# Designing a minibinder for a chytrid rhodanese domain

This site asks a binder to cover greasy side chains while satisfying the charged groups and exposed backbone right beside them. The target is a rhodanese domain-containing protein from Batrachochytrium dendrobatidis, and the binder is a 72-residue helical miniprotein. Every structure and binding effect described here is a computed prediction, not a measurement.

Target sequence: MSFLYAEQNELVCLLKDSSMKPGQDYMVIDVRSDDFAGGHIPGAKNIPSHQFLENLPLQVAQLKHIPKLYFHCALSQVRGPKCATRYMDALTACGEGSMQSVKVLRGGFGAWQENHKNDSDLTVDYDEKVWQLF

Starting binder: NREERIRRVAKKSAEFWARGAGLDEKEQRRIFKVLKRHFFKDLSLFERVEKLVDEGTEKSGKEAMELLAPVV

Co-folded model of the target and the binder:
């Protein structure tokens, strides 16, 4: 089953809803590695893509209980989509149903910070120097 | 001189990626900024991509994009 893209507002609504708990009702999987510095989405779990892909059965075991998963990387062009696709393939291989919603955040953190860098409910540890190098 | 080289290579790379992926100018600019960040941090990656961009063939452009896939 192929992943779908999520637009930023879907995740904004979850982050602003105090009844929705990261790690229980949804989870953001940030697969950046050495480019993680400079800010991230609150409550996100950072699992560098190489590490994520090394043991997909373990990732499924740890994440399958969460109804909504949102993968992303810096730009959501390669790493995020690859991890989401491989996770969904592993779910199928392990006999898990399609009960989880698995989506990729369009534009990654690169697009996210453009809109949400100044909102502490939506961005943590933001470093303008990382994103404003001209 | 190095900063100018990094900006040039990042710009060319972002143009190539965005064209191949069907991305608009705003997305291309975002890729440009991300690539500059990586090139300043990883000189080896920068120099490998610079060589391929300077070579200027279709094959070398595709190779450059393969080198950049892990950071996008």
């Amino acid at each position: 089953m192929s992943f779908l893209y999520a637009e930023q507002n879907e995740l904004v609504c979850l982050l602003k809803d105090s009844s929705m708990k990261p790690g229980q009702d949804y989870m953001v999987i940030d697969v950046r590695s050495d480019d993680f510095a400079g800010g991230h989405i609150p409550g996100a779990k950072n699992i560098p893509s190489h590490q994520f892909l090394e043991n997909l059965p373990l990732q499924v075991a740890q994440l399958k209980h969460i109804p909504k998963l949102y993968f992303h990387c810096a730009l959501s062009q390669v790493r995020g989509p690859k991890c989401a696709t491989r996770y969904m393939d592993a779910l199928t291989a392990c006999g898990e149903g399609s009960m989880q919603s698995v989506k990729v955040l369009r534009g990654g953190f690169g697009a996210w910070q453009e809109n949400h860098k100044n909102d502490s409910d939506l961005t943590v540890d933001y470093d303008e120097k990382v994103w404003q190098l001209f | 001189n190095r900063e100018e080289r990094i900006r040039r290579v990042a710009k060319k790379s972002a143009e190539f990626w965005a064209r191949g992926a069907g991305l608009d100018e705003k997305e291309q600019r975002r890729i440009f900024k991300v690539l500059k960040r990586h090139f300043f941090k990883d000189l080896s990656l920068f120099e490998r991509v610079e060589k391929l961009v300077d070579e200027g063939t279709e094959k070398s452009g595709k190779e450059a994009m393969e080198l950049l896939a892990p950071v996008v």

In the starting model, the binder's second helix runs past target Leu75, with Arg30 reaching toward target Glu114 and Arg37, His38 and Lys41 facing target Asp34 and Asp35. The binder's tail hydrogen-bonds to the target loop containing Gln77, Val78 and Arg79. Mutations are always in the binder, and each variant is compared with the baseline, the best design so far.

## Helix 2 and the target's polar edge

Lys26→Ala + Lys36→Trp leaves computed binding about level. The lysines only graze target Glu114 and Phe134, respectively. Ala26 makes no lasting contact, while Trp36 rests against target Leu133 and binder Phe32 picks up target Phe134. However, binder Arg37 loses its hold on target Asp35 and the backbone of target Ala37, so gains and losses may cancel. The baseline stays.

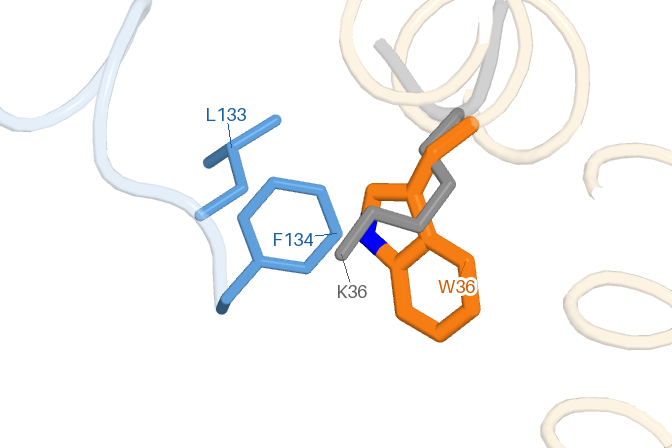
Lys36→Trp beside target Leu133 and Phe134, with the old side chain in gray, the new one in orange and target residues in blue. Only one of the repeated predictions is pictured each time, with dashes for its possible hydrogen bonds; a bond that most other predictions lack is treated as absent in the text.

His38→Arg also ranks about the same and is not kept. The histidine lies against target Asp35, whereas the arginine forms a salt bridge with target Asp34. A positive charge suits this acidic pair, but binder Arg37 lets go of Asp35 and binder Lys41 loses its backbone hydrogen bond to Asp34, which may offset the benefit.

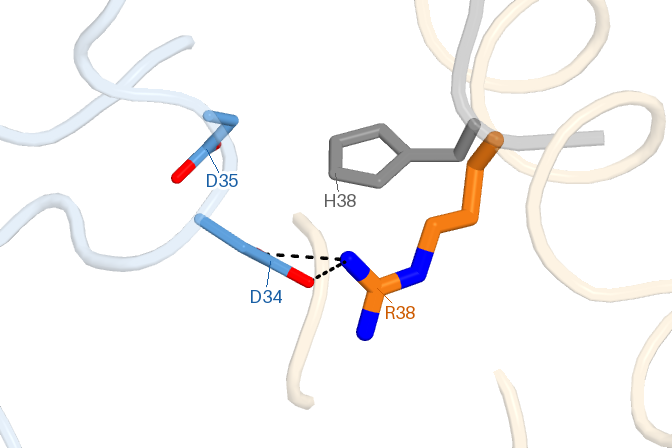
His38→Arg with target Asp34 and Asp35.

## The tail and the loop around target Leu75

Val72→Phe is predicted to be tolerated, with no gain. Either residue at the binder's tip touches target Leu75, Gln77 and Val78 and pairs backbone to backbone with the latter two. The ring finds no new partner, and binder Arg37 and Lys41 lose contacts with the target's aspartates. Valine stays.

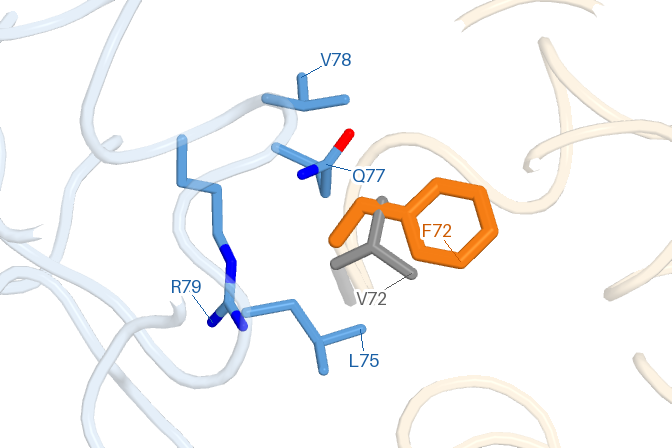
Val72→Phe with target Leu75, Gln77, Val78 and Arg79.

Trp17→Arg + Lys26→Tyr + Ile31→Leu + Val71→Glu is far inferior by the score and is discarded. No reliable bound structure emerges, so only the old contacts can be read. Binder Trp17 covers target Gln77 and Val78 and hydrogen-bonds to Gln77, Ile31 touches target Leu75, and the Val71 backbone bonds to target Arg79. Losing the aromatic cover is a plausible cause, but no mutation is isolated.

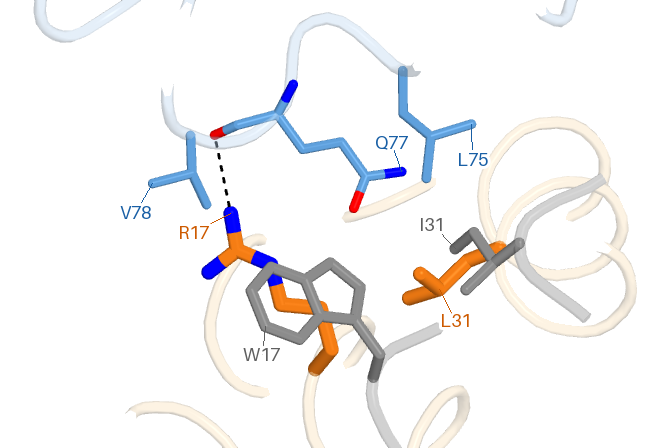
Trp17→Arg and Ile31→Leu with target Leu75, Gln77 and Val78.

With Arg30→Lys + Lys41→Leu + Ala69→Gln + Val72→Ile, computed binding drops sharply, and the baseline stands. Again the binder cannot be placed with confidence. In the baseline, Arg30 lies across target Leu75, Gly110 and Ala111 and forms a salt bridge with Glu114, a fit that lysine may not reproduce. Glutamine could also crowd the spot where binder Ala69 meets target Val78. These are only possibilities.

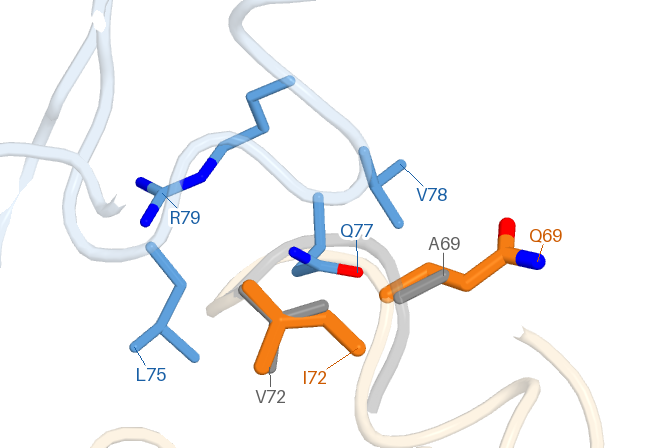
Val72→Ile and Ala69→Gln with target Leu75, Gln77, Val78 and Arg79.

Gln28→Glu makes no real difference to the ranking and is not adopted. Neither side chain at this helix 2 position steadily touches the target, so the added charge has no direct partner there.

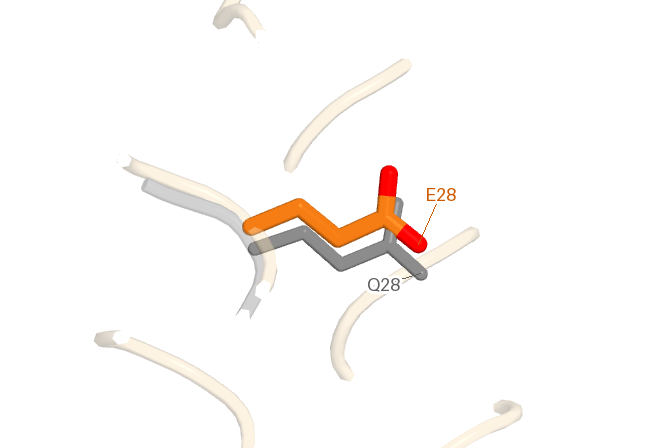
Gln28→Glu, with no target residue close enough to be drawn.

Val34→Ile + Thr57→Ser + Pro70→Lys + Val72→Phe is computed to be neutral and is also set aside. Val34 touches only target Leu75, while Ile34 adds target Ala74 and Trp131. Position 57 stays off the interface, and the tail's backbone bonds survive. Binder Lys36 gains a hydrogen bond to target Phe134, but the Arg37 contacts with target Asp35 and the Ala69 contact with target Val78 disappear, as does the tip's packing against target Gln77.

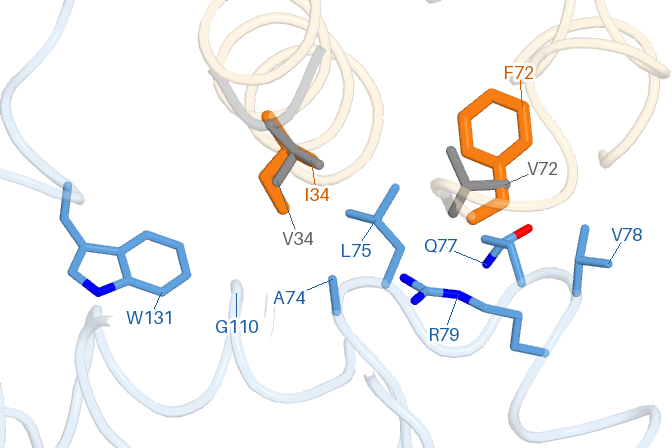
Val72→Phe and Val34→Ile with target Ala74, Leu75, Gln77, Val78, Arg79, Gly110 and Trp131.

Val72→Ile on its own ranks higher and becomes the baseline. It keeps the same target partners and backbone bonds, so the contacts alone do not explain the gain. Isoleucine may fill the space by target Leu75 and Val78 more snugly while retaining valine's β-branching, which favors an extended backbone and which phenylalanine lacks. Its presence in an earlier poor combination was no guide to its own effect.

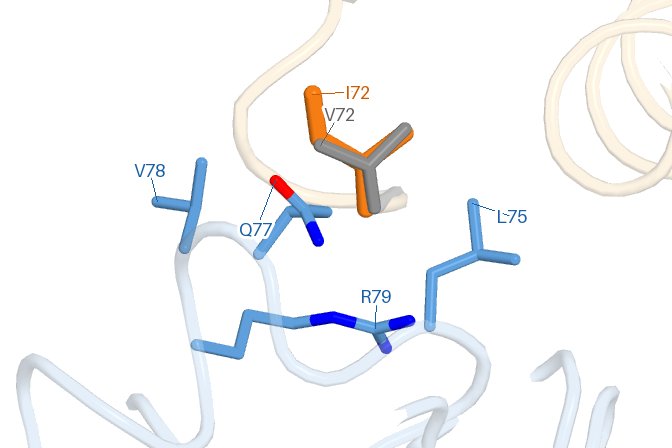
Val72→Ile with target Leu75, Gln77, Val78 and Arg79.

## Between target Leu75 and Asp35

Val34→His is predicted to be advantageous and is carried forward. Histidine keeps valine's contact with target Leu75 and extends to target Asp35. A ring that is both flat and polar plausibly suits this border between greasy and charged surface. Nearby, binder Arg37 shifts from target Val130 to Trp131, and binder His38 leaves Asp35.

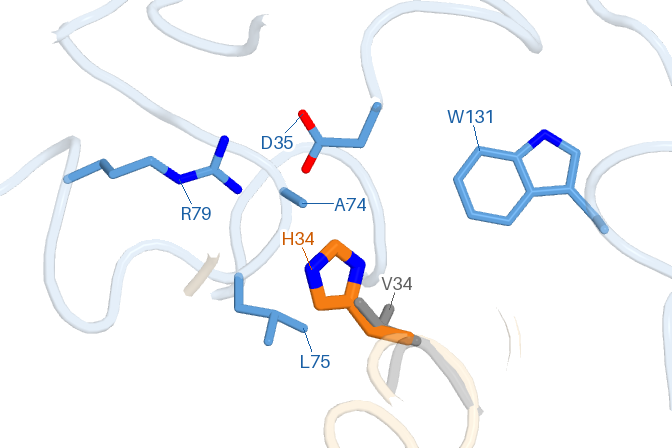
Val34→His with target Asp35, Ala74, Leu75, Arg79 and Trp131.

Lys33→Ile + His34→Tyr ranks level with this new baseline and is not retained. Lys33 only brushes target Phe134, whereas Ile33 settles against target Leu133. Tyr34 keeps histidine's partners, adds target Ala74, and hydrogen-bonds to target Asp35 and Arg79. The richer contacts bring no predicted gain, perhaps because burying polar groups costs about as much as their new bonds return.

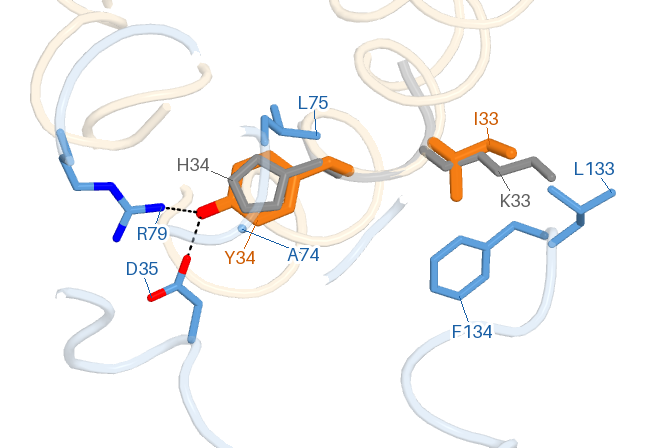
His34→Tyr and Lys33→Ile with target Asp35, Ala74, Leu75, Arg79, Leu133 and Phe134.

## Around target Arg79, Glu114 and Trp131

For Val71→Ile, computed binding is essentially unchanged, so valine remains. Both residues bond to target Arg79 through their backbone, which probably explains why a slightly larger side chain matters little. Binder Phe40 also comes into contact with target Phe134.

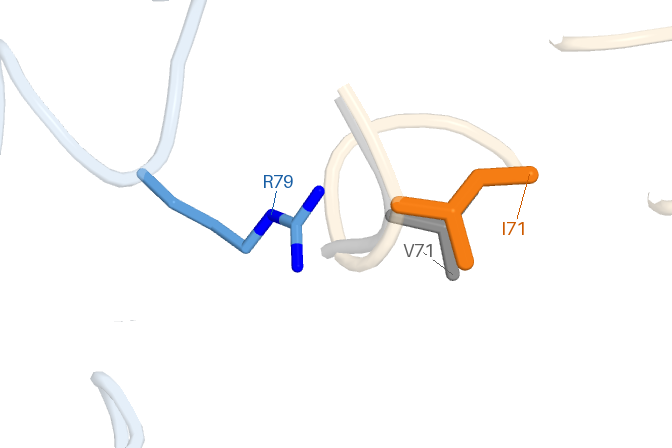
Val71→Ile with target Arg79.

Arg30→Gln + Lys33→Glu + Arg37→Glu + Ala69→Asp is predicted to be severely damaging and is dropped. It yields no trustworthy model of the complex. The set removes the arginines that meet target Glu114 and Trp131 and puts a charge beside the nonpolar target Val78. Making the binder this much more negative near target acids could cause repulsion, though the blame cannot be divided.

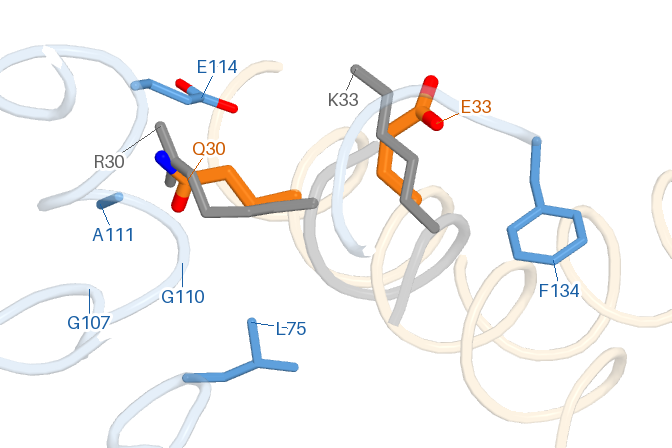
Arg30→Gln and Lys33→Glu with target Leu75, Gly107, Gly110, Ala111, Glu114 and Phe134.

Arg30→Asn alone is computed to be unfavorable, and arginine stays. The short, neutral asparagine only skims target Leu75, Ala111 and Glu114, giving up both the packing and the salt bridge. Binder Lys33 takes over the pairing with Glu114, but binder His34 loses target Asp35. The result suggests that arginine's long stem matters as well as its charge.

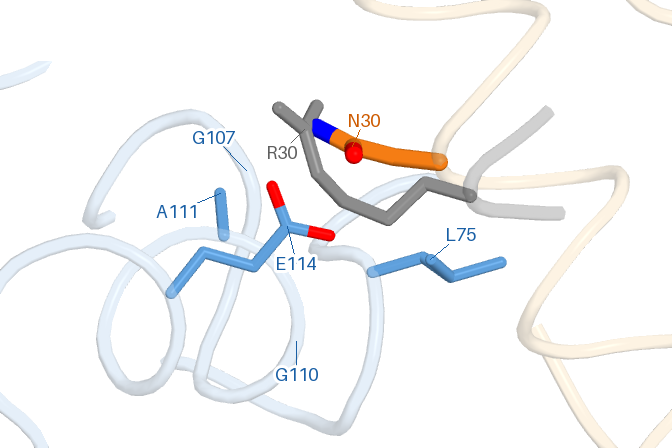
Arg30→Asn with target Leu75, Gly107, Gly110, Ala111 and Glu114.

Arg7→Glu + Glu27→His + Arg37→Glu + Lys41→Ile ranks far lower, has no dependable binding geometry, and is discarded. In the baseline, Arg7 is off the interface and Glu27 and Lys41 touch it only lightly, while Arg37 lies against target Trp131. That makes the charge reversal at 37 a suspect, especially as it appears in another very poor variant, but it is never tested alone.

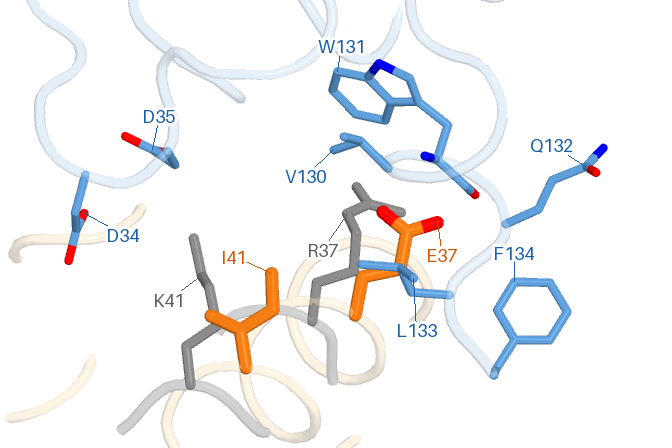
Arg37→Glu and Lys41→Ile with target Asp34, Asp35 and the stretch from Val130 to Phe134.

## Helix 1 and its neighbors

Arg7→Lys + Phe46→Leu is superior by the score and becomes the baseline. Arg7 has no lasting target contact, but Lys7 meets target Phe134, as binder Glu3 and Ile6 now do too. Binder His38 also regains target Asp35. Covering the terminal phenyl ring with aliphatic carbons may account for the gain. Position 46 in helix 3 stays away from the target but could alter how the helices settle, so neither mutation gets sole credit.

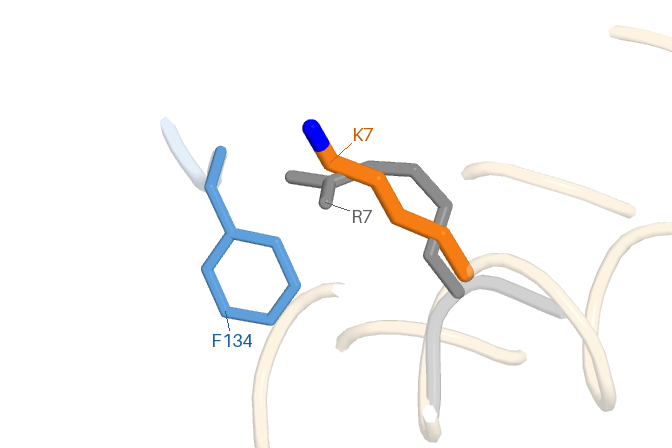
Arg7→Lys with target Phe134.

With Trp17→Tyr + Gln28→Glu + Ile31→Leu + His38→Ser, computed binding goes up, and all four are kept. Tyr17 preserves the hydrogen bond and packing with target Gln77 but gives up target Val78, as does binder Ala69. Leu31 still meets target Leu75, Glu28 remains off the interface, and Ser38 no longer reaches target Asp35. These mostly lost contacts do not explain the improvement. Gln28→Glu was neutral by itself on an earlier baseline, and the other mutations are not isolated.

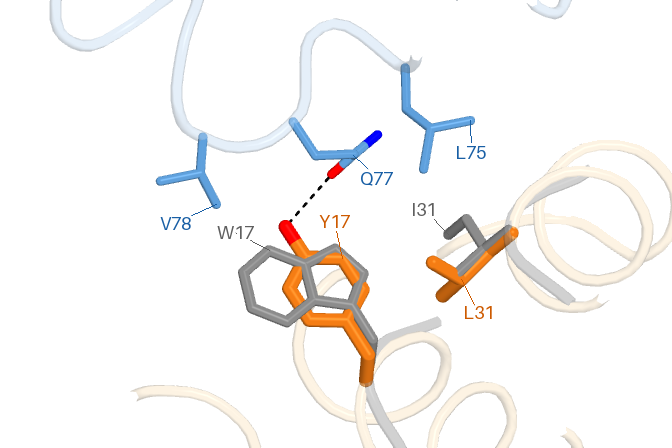
Trp17→Tyr and Ile31→Leu with target Leu75, Gln77 and Val78.

## The interface as a whole

This last variant is the best overall. It ranks far above the start and has a confidently predicted interface. It carries Arg7→Lys + Trp17→Tyr + Gln28→Glu + Ile31→Leu + Val34→His + His38→Ser + Phe46→Leu + Val72→Ile.

Final binder: NREERIKRVAKKSAEFYARGAGLDEKEERRLFKHLKRSFFKDLSLLERVEKLVDEGTEKSGKEAMELLAPVI

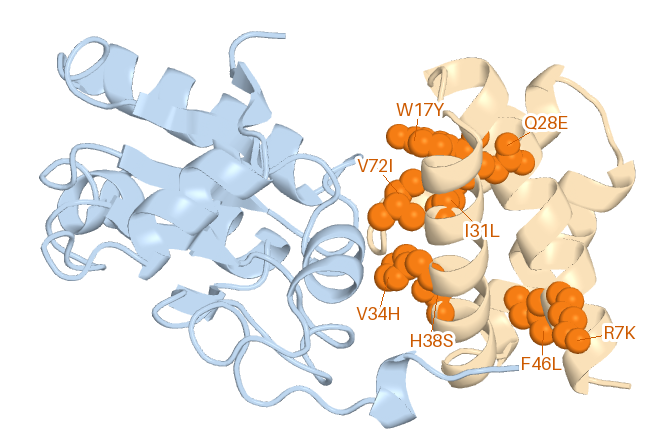
The whole final complex, with the target in pale blue, the binder in pale orange and side chains that differ from the start as orange spheres.

The predictions favor surrounding target Leu75 with binder positions 30, 31, 34 and 72. That means arginine at 30 to pack and reach target Glu114, an aliphatic residue at 31, a polar ring such as histidine at 34 to span toward target Asp35, and isoleucine at 72. The tail's backbone should remain free to bond with target Gln77, Val78 and Arg79, and the favored designs keep a hydrogen-bonding aromatic at 17 against Gln77.

At the target's C-terminus, the best model covers Trp131, Leu133 and Phe134 with binder Arg37, Phe40, Lys36 and helix 1 positions 3, 6 and 7, while binder Lys41 bonds to the backbone of target Asp34. The predictions argue against a short, neutral residue at 30 and, less directly, against turning the basic face of helix 2 acidic. Extra bulk or extra contacts alone are not enough to raise computed binding.